Mutating a minibinder against an Erythrobacteraceae acetyltransferase

The binder covers a mostly helical surface near the N-terminus of an acetyltransferase from Erythrobacteraceae, where aliphatic and aromatic side chains lie among positively charged ones. All structures and binding effects here are model predictions, and experiments might show something different.

The target sequence, which may be one domain of the enzyme: MNVKARIRRFVMQRYWKMDIHPSARIANTAYIDRTWPGGIHIGAGAIVDEEASVLTHDMTRGIYLDTHVGEGSYLGIRAIVMPGITIGKHCHILAGAVVTRDVADGQRVAGNPAKVVNAPKLDHEIAAI

The starting minibinder, 73 residues long: QHHLSERQKRRDYQRAARNDPKINRQTKRTVRKLIRNFKKGNYKEADKDIKKLAMLAKKYGYKSVDIILIQFL

In silico complex, binder last:
Amino acid sequence: MNVKARIRRFVMQRYWKMDIHPSARIANTAYIDRTWPGGIHIGAGAIVDEEASVLTHDMTRGIYLDTHVGEGSYLGIRAIVMPGITIGKHCHILAGAVVTRDVADGQRVAGNPAKVVNAPKLDHEIAAI
Amino acid sequence: QHHLSERQKRRDYQRAARNDPKINRQTKRTVRKLIRNFKKGNYKEADKDIKKLAMLAKKYGYKSVDIILIQFL
């Protein structure tokens, strides 16, 4: 992880006080909602890919909610996790998915709104990306 | 439907990530100071540099310290 990415993590953890495990990988272009940073929870080995969003502020209702990205889970390019959602462990949120409901451990979801999908032949080990 | 202000923040963040707008010389110097202090383990000074970047973001209309850091080369 380059120095810029390490400093961004330092800012998230020290300045914004987000609950982000040190082993989590967050792309530079990912939007981690700092409107209420206390609601950010990103587990060990989680990957938040380019232009993905993890949201904690429901401006329509005017409330702040805890949002969780579980250990080892992968948020694909441009995926959106809505405020208050819990993504379980080892989930795969496919590119462009808009997650509006909790995702159980090990599930793959796609679409807007995101729904559980069958495991395609490309499933699975892309979490290393 | 989600808030227009959330979509605006997201679009601004993504635009900054493509390196479209430039940050000014004073702000760039402060980012370099932050990087130097961080590399040396001077985290107390790095915290001060981050607070200065937040102030400069407000002064010059950058959306956040994060937007500044994304654009720094």
């Amino acid at each position: 992880m380059n120095v810029k990415a390490r400093i961004r993590r330092f800012v998230m953890q020290r300045y914004w006080k987000m609950d982000i495990h040190p082993s989590a990988r967050i792309a530079n272009t990912a939007y981690i909602d700092r409107t209420w940073p206390g609601g950010i929870h990103i587990g060990a080995g989680a990957i938040v890919d380019e232009e993905a969003s993890v949201l904690t502020h429901d401006m329509t209702r005017g409330i702040y909610l805890d949002t969780h990205v579980g250990e080892g889970s992968y948020l694909g390019i441009r995926a959106i996790v809505m405020p208050g959602i819990t993504i379980g462990k080892h989930c795969h949120i496919l590119a462009g998915a808009v997650v509006t409901r909790d995702v159980a451990d090990g599930q793959r979801v796609a679409g807007n709104p995101a729904k559980v999908v069958n495991a395609p032949k490309l499933d699975h080990e892309i979490a290393a990306i | 439907q989600h808030h227009l202000s959330e979509r605006q923040k997201r679009r601004d963040y993504q635009r900054a990530a493509r390196n479209d707008p430039k940050i000014n010389r004073q702000t760039k110097r402060t980012v370099r100071k932050l990087i130097r202090n961080f590399k040396k383990g001077n985290y107390k000074e790095a915290d001060k540099d981050i607070k200065k970047l937040a102030m400069l973001a407000k002064k010059y209309g950058y959306k956040s310290v994060d937007i500044i850091l994304i654009q720094f080369l």

On the target, the helical part of the site comprises Val3, Lys4, Arg6, Ile7, Phe10, Val11, Arg14, Tyr15 and Trp16, and a loop adds Arg34 and Thr35. The binder faces it with helices 2, 3 and 4 and adjoining loops. Each variant carries a single mutation and is compared with the working design, the best sequence so far, which at first is the starting one.

1. With the binder's tyrosine 43 changed to glutamine, the variant is predicted to underperform the working design by a wide margin. Tyr43, in helix 3, rests against the target's Phe10. The glutamine variant cannot be placed reliably, so its contacts are unknown. A flexible polar amide is probably a poor substitute for a broad ring beside a phenylalanine. Tyr43 stays.

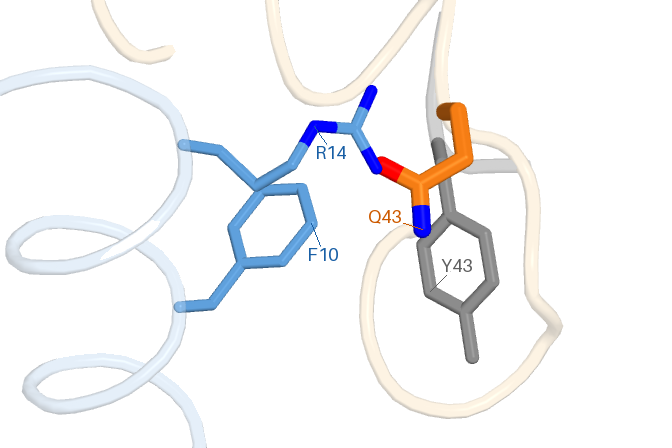
Tyrosine 43 to glutamine, laid onto the earlier design's pose near Phe10 and Arg14, with the old side chain gray, the new one orange and target residues blue. Only one of the repeated predictions is pictured each time, with dashes for its possible hydrogen bonds; only those that persist from model to model count as bonds in the text.

2. Binding is next assessed for aspartate 66 to glutamate, and the variant is predicted to bind far less strongly than the working design. From helix 4, the binder's Asp66 hydrogen-bonds to the target's Trp16 and lies against its Arg34 in a salt bridge. The variant yields no trustworthy pose. Glutamate keeps the charge but adds a methylene, which suggests that the carboxylate must sit at a particular distance from the backbone. The mutation is dropped.

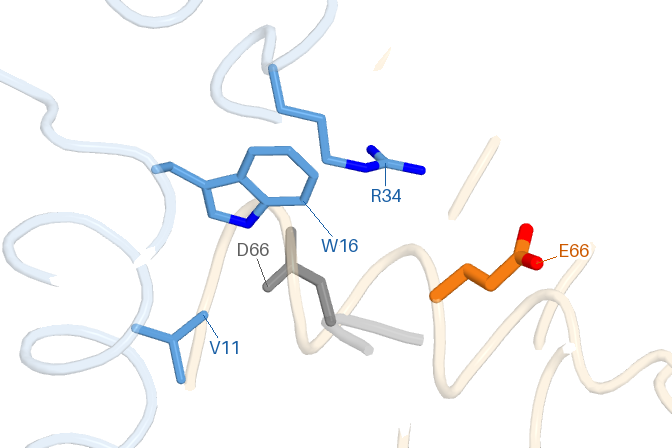
Aspartate 66 to glutamate, laid onto the earlier design's pose, with the target's Val11, Trp16 and Arg34.

3. One would expect the phenylalanine 38 to tryptophan variant to bind much more weakly than the working design. The binder's Phe38, in helix 2, nestles against the target's Arg6, Ile7 and Phe10. With tryptophan, the position of the binder becomes uncertain. The larger double ring may not fit among these neighbours, although there is no dependable structure to confirm a clash. Phe38 is kept.

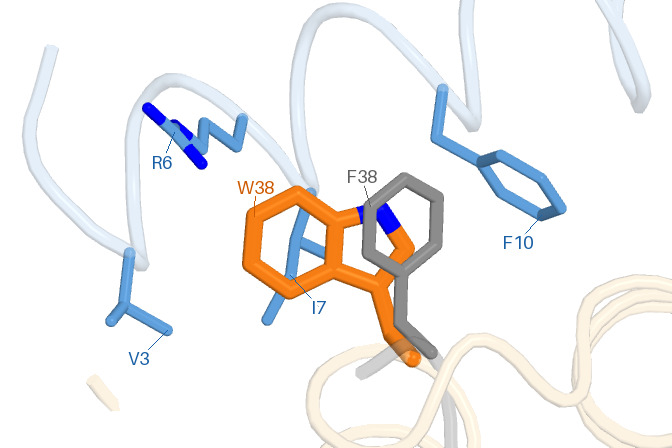
Phenylalanine 38 to tryptophan, with the target's Val3, Arg6, Ile7 and Phe10.

4. Once isoleucine 70 is changed to glutamate, the binder is predicted to outperform the working design. This helix 4 position only grazes the target's Arg8, before and after. The pose shifts, however, and the binder's Val65 and Asp66 gain close contact with the target's Trp16. An acid may suit the positively charged surroundings, but Glu70 forms no salt bridge, and its own contacts do not explain the gain. The variant becomes the working design.

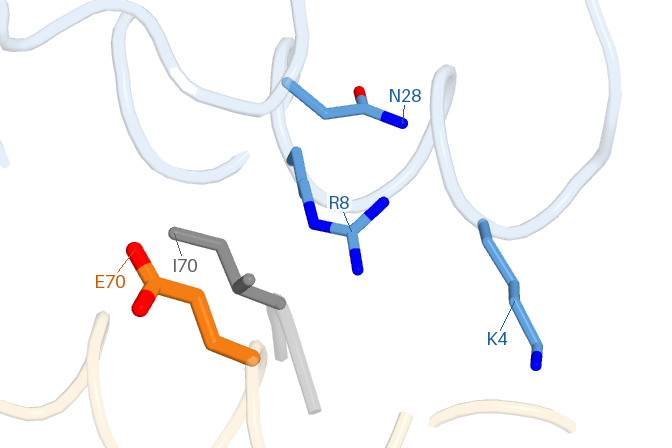
Isoleucine 70 to glutamate, with the target's Lys4, Arg8 and Asn28.

5. For leucine 73 to glutamine, the predicted binding is weaker than that of the working design. Leu73, the binder's last residue, lies against the target's Lys4, Ile7 and Arg8, and its backbone hydrogen-bonds to Lys4. Glutamine only brushes Lys4. Elsewhere, the binder's Val65 loses the target's Trp16 and its Leu69 loses Val11. Leucine seems to hold down the end of helix 4 by covering Ile7 and the hydrocarbon stems of the basic residues. It stays.

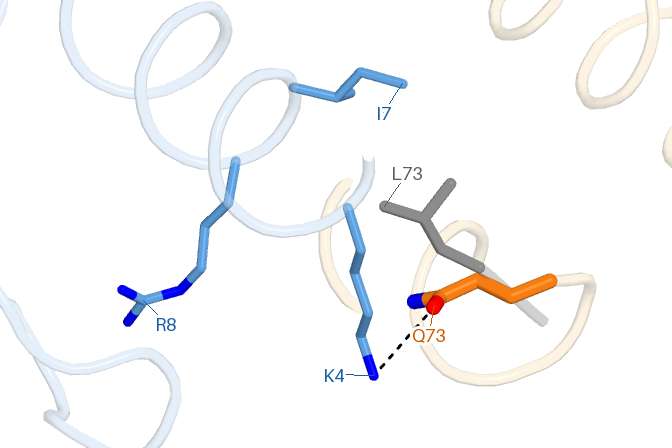
Leucine 73 to glutamine, with the target's Lys4, Ile7 and Arg8.

6. The aspartate 47 to glutamate variant is expected to bind more tightly than the working design. In helix 3, the binder's Asp47 touches the target's Phe10 and forms a salt bridge with Arg14. Glutamate keeps the bridge but loses the Phe10 contact in this model, so no new interaction accounts for the gain. The longer side chain may meet the arginine more comfortably, and glutamate generally favors a helix more than aspartate does. Glu47 is carried forward alongside Glu70.

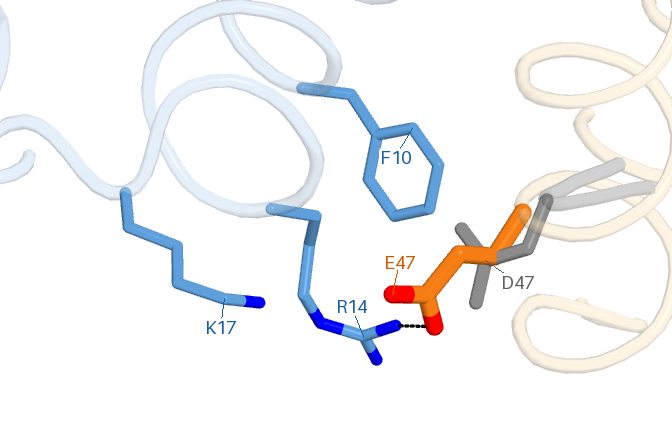
Aspartate 47 to glutamate, with the target's Phe10, Arg14 and Lys17.

7. With alanine 54 changed to methionine, the binder falls far behind the working design in predicted binding. Ala54, in helix 3, sits against the target's Tyr15. Methionine reaches both Tyr15 and Trp16, and the pose shifts. The binder's Glu70 gains a salt bridge to the target's Lys4, but Val65 leaves Tyr15, and Asp66 loses its hydrogen bond to Trp16 and its close fit against Arg34. The extra bulk appears to win contacts at the expense of more valuable ones. Ala54 is retained.

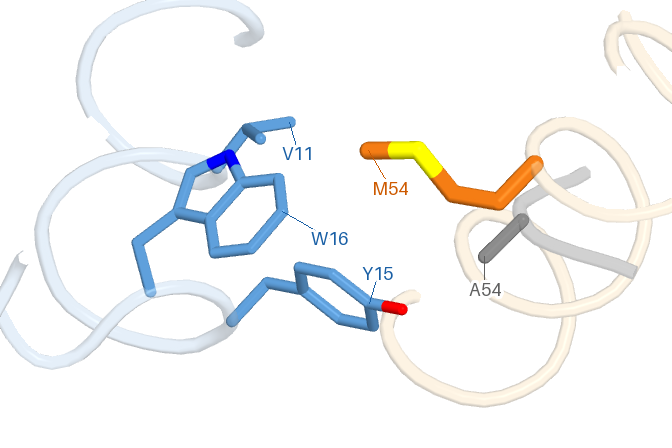
Alanine 54 to methionine, with the target's Val11, Tyr15 and Trp16.

8. Assessed against the working design, the leucine 73 to valine variant is predicted to bind less strongly. Valine still meets the target's Lys4 and Ile7, but the contact with Arg8 and the backbone hydrogen bond to Lys4 disappear. Being hydrophobic is apparently not enough at the binder's terminus, where leucine's extra reach also seems to count. The working design is unchanged.

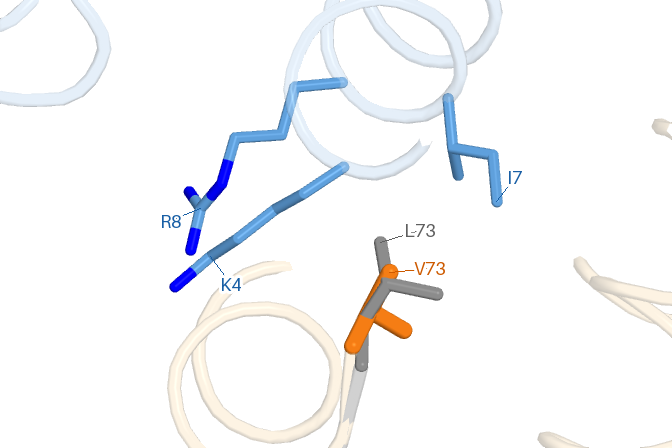
Leucine 73 to valine, with the target's Lys4, Ile7 and Arg8.

9. One would expect aspartate 66 to serine to leave the binder much weaker than the working design. Serine makes only glancing contact with the target's Trp16 and Arg34, with neither the hydrogen bond nor the salt bridge of aspartate. The binder's neighbouring Val65 also comes away from the target's Tyr15. A short, neutral hydroxyl seems unable to do the carboxylate's work, and Asp66 stays.

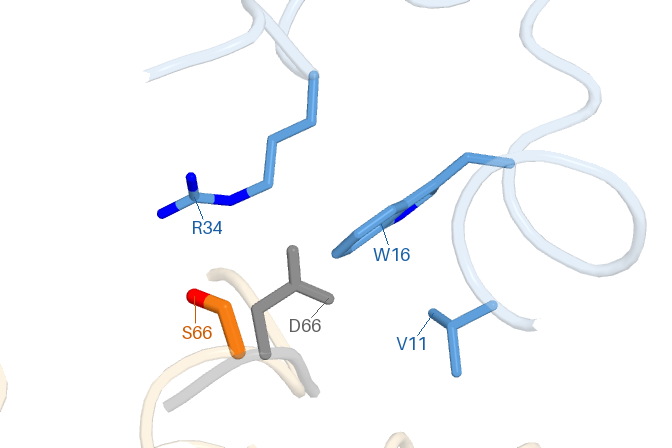
Aspartate 66 to serine, with the target's Val11, Trp16 and Arg34.

10. With aspartate 66 changed to asparagine, the binder is predicted to underperform the working design greatly. Asparagine lies against the target's Trp16, but the hydrogen bond and the interactions with Arg34 are gone. This mutation nearly preserves shape while removing charge, whereas glutamate preserves charge while changing length. Together with serine, they suggest that the position needs both the charge and the dimensions of aspartate, which is kept.

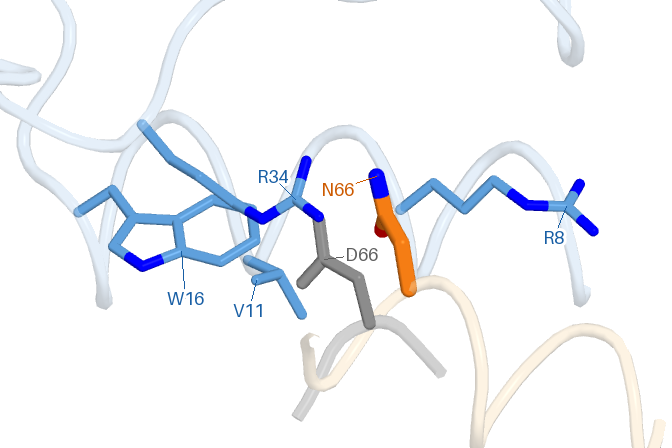
Aspartate 66 to asparagine, with the target's Arg8, Val11, Trp16 and Arg34.

11. The phenylalanine 38 to glutamine variant is predicted to bind about as strongly as the working design. Glutamine keeps the contacts with the target's Arg6, Ile7 and Phe10 and adds a hydrogen bond to Arg6. The binder's Ile35 gains contact with Val3, and its Tyr43 with Arg14. In exchange, its Lys39 leaves Val3 and the backbone bond from Leu73 to Lys4 is lost. Set beside tryptophan, this suggests that fit matters more here than aromatic character. With no clear gain, Phe38 remains.

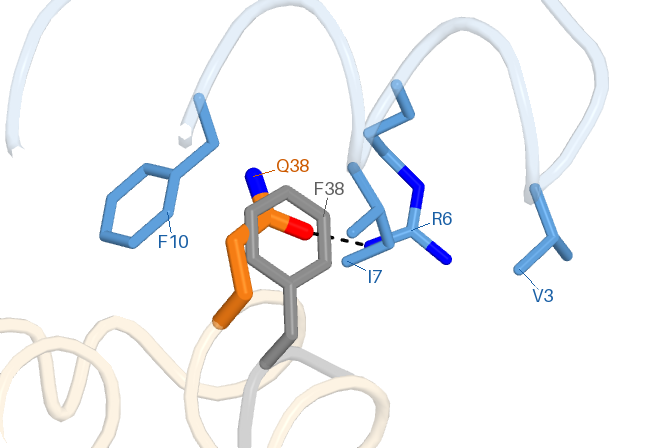
Phenylalanine 38 to glutamine, with the target's Val3, Arg6, Ile7 and Phe10.

12. Compared with the working design, the leucine 73 to arginine variant is expected to bind more weakly. Arginine only skims the target's Lys4, giving up leucine's contacts with Ile7 and Arg8 and the backbone hydrogen bond. Repulsion from the basic residues may contribute, but neutral glutamine and valine also fall short, so the likelier shared cause is the loss of leucine's hydrophobic fit. Leu73 is kept.

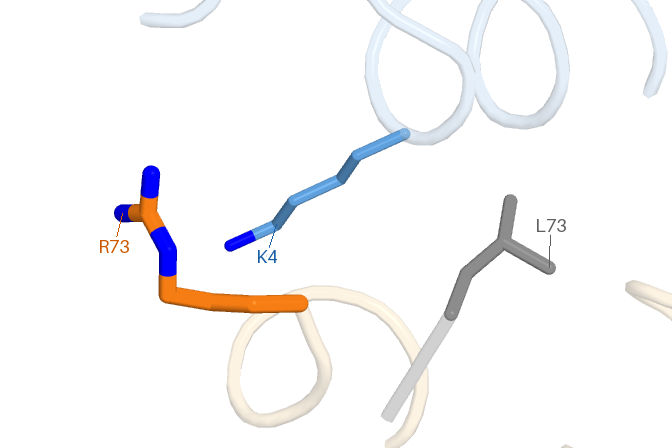
Leucine 73 to arginine, with the old binder laid onto the new pose beside the target's Lys4.

13. When alanine 54 becomes serine, the binder is predicted to trail the working design. The methyl group's nonpolar contact with the target's Tyr15 gives way to a hydrogen bond with the same residue. That bond may not repay the cost of taking a hydroxyl out of water, and serine is less favorable in a helix. Given the methionine result, the position appears to suit a side chain that is both small and nonpolar. Ala54 stays.

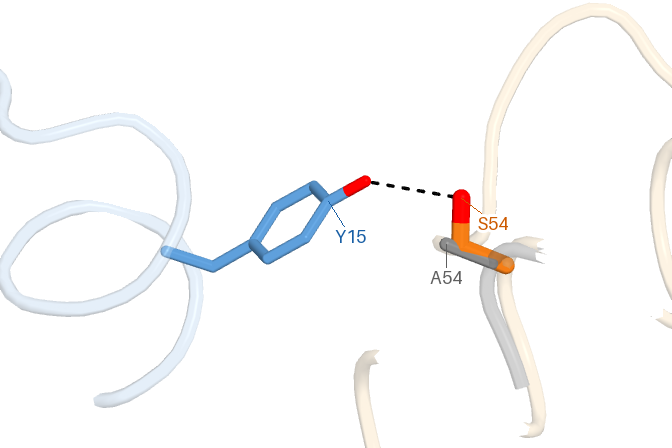
Alanine 54 to serine, with the target's Tyr15.

14. For alanine 46 to lysine, the modelled binding is far weaker than that of the working design. Both side chains touch the target's Phe10 from helix 3, but with lysine the pose shifts. The binder's Tyr43 loses Phe10, and its Ser64 loses its close fit against the target's Arg34. A long, positively charged side chain is probably hard to accommodate beside this ring on an already basic surface. The mutation is dropped.

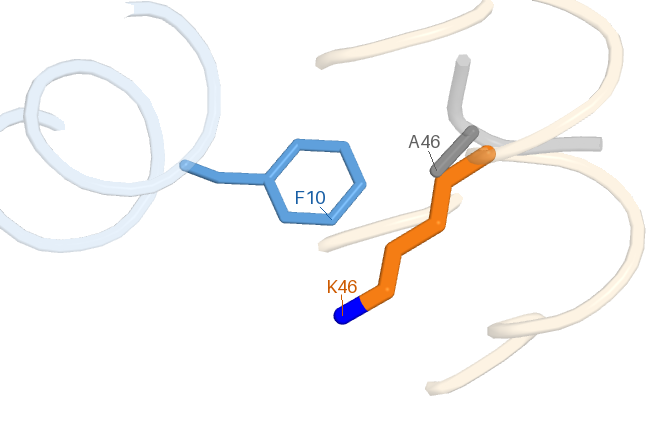
Alanine 46 to lysine, with the target's Phe10.

15. One would expect the serine 64 to aspartate variant to bind more tightly than the working design. The binder's Ser64, in the loop before helix 4, lies against the target's Arg34 and hydrogen-bonds to it. Aspartate turns that bond into a salt bridge and also contacts Trp16. The arginine now has both Asp64 and Asp66 as partners, and this closer match of charges plausibly explains the gain. Asp64 joins the working design.

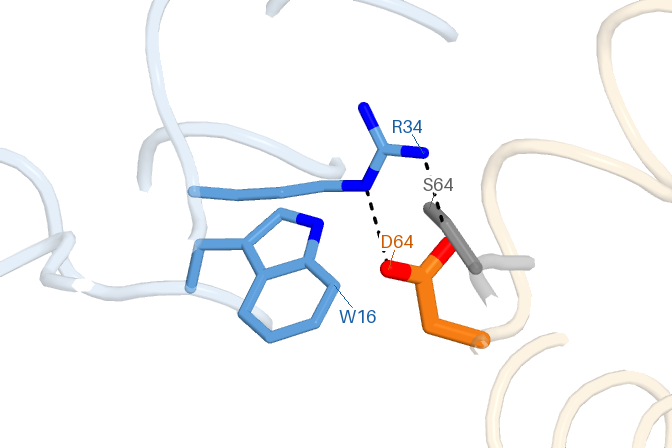
Serine 64 to aspartate, with the target's Trp16 and Arg34.

16. With alanine 46 changed to valine, the binder is predicted to roughly match the working design. Valine touches the target's Phe10 just as alanine does. The position seems to accept a modestly larger nonpolar group without profiting from it, which points to length or charge as the trouble with lysine. Ala46 is retained.

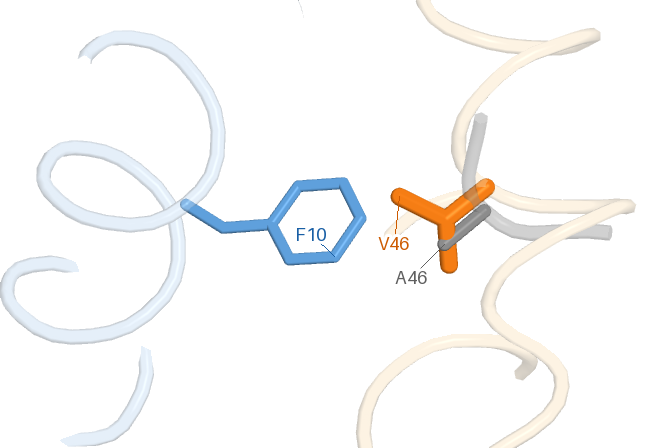
Alanine 46 to valine, with the target's Phe10.

The best design overall comes from variant 15 and carries isoleucine 70 to glutamate, aspartate 47 to glutamate and serine 64 to aspartate. It is predicted to bind far better than the starting design, and its interface is modelled with confidence.

The final sequence: QHHLSERQKRRDYQRAARNDPKINRQTKRTVRKLIRNFKKGNYKEAEKDIKKLAMLAKKYGYKDVDIILEQFL

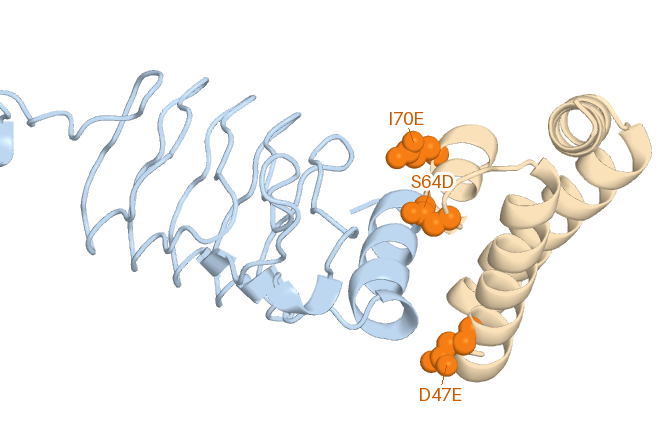
The whole final complex, with the target pale blue, the binder pale orange and the side chains that differ from the start as orange spheres.

For this target, the predictions favor a close-fitting nonpolar centre with acids around it. In the final model, the binder's Leu34, Ile35, Phe38 and Leu73 cover the target's Ile7, while Phe38, Tyr43, Ala46, Glu47 and Ile50 surround Phe10. The binder's Ile50, Val65 and Leu69 extend this cover over Val11 and Tyr15. Among the residues tried, the binder does best with tyrosine at 43, leucine at 73 and alanine at 54. Position 46 accepts alanine or valine, and position 38 phenylalanine or glutamine.

The favored acids depend on position: aspartate at 66 for the target's Trp16 and Arg34, aspartate at 64 for the same arginine, and glutamate at 47 for Arg14. Glutamate at 70 also helps, apparently indirectly. The predictions argue against lengthening or neutralizing Asp66, adding bulk at 38 or 54, putting lysine at 46, shortening Leu73, or placing polar side chains such as glutamine at 43 and 73, arginine at 73 or serine at 54.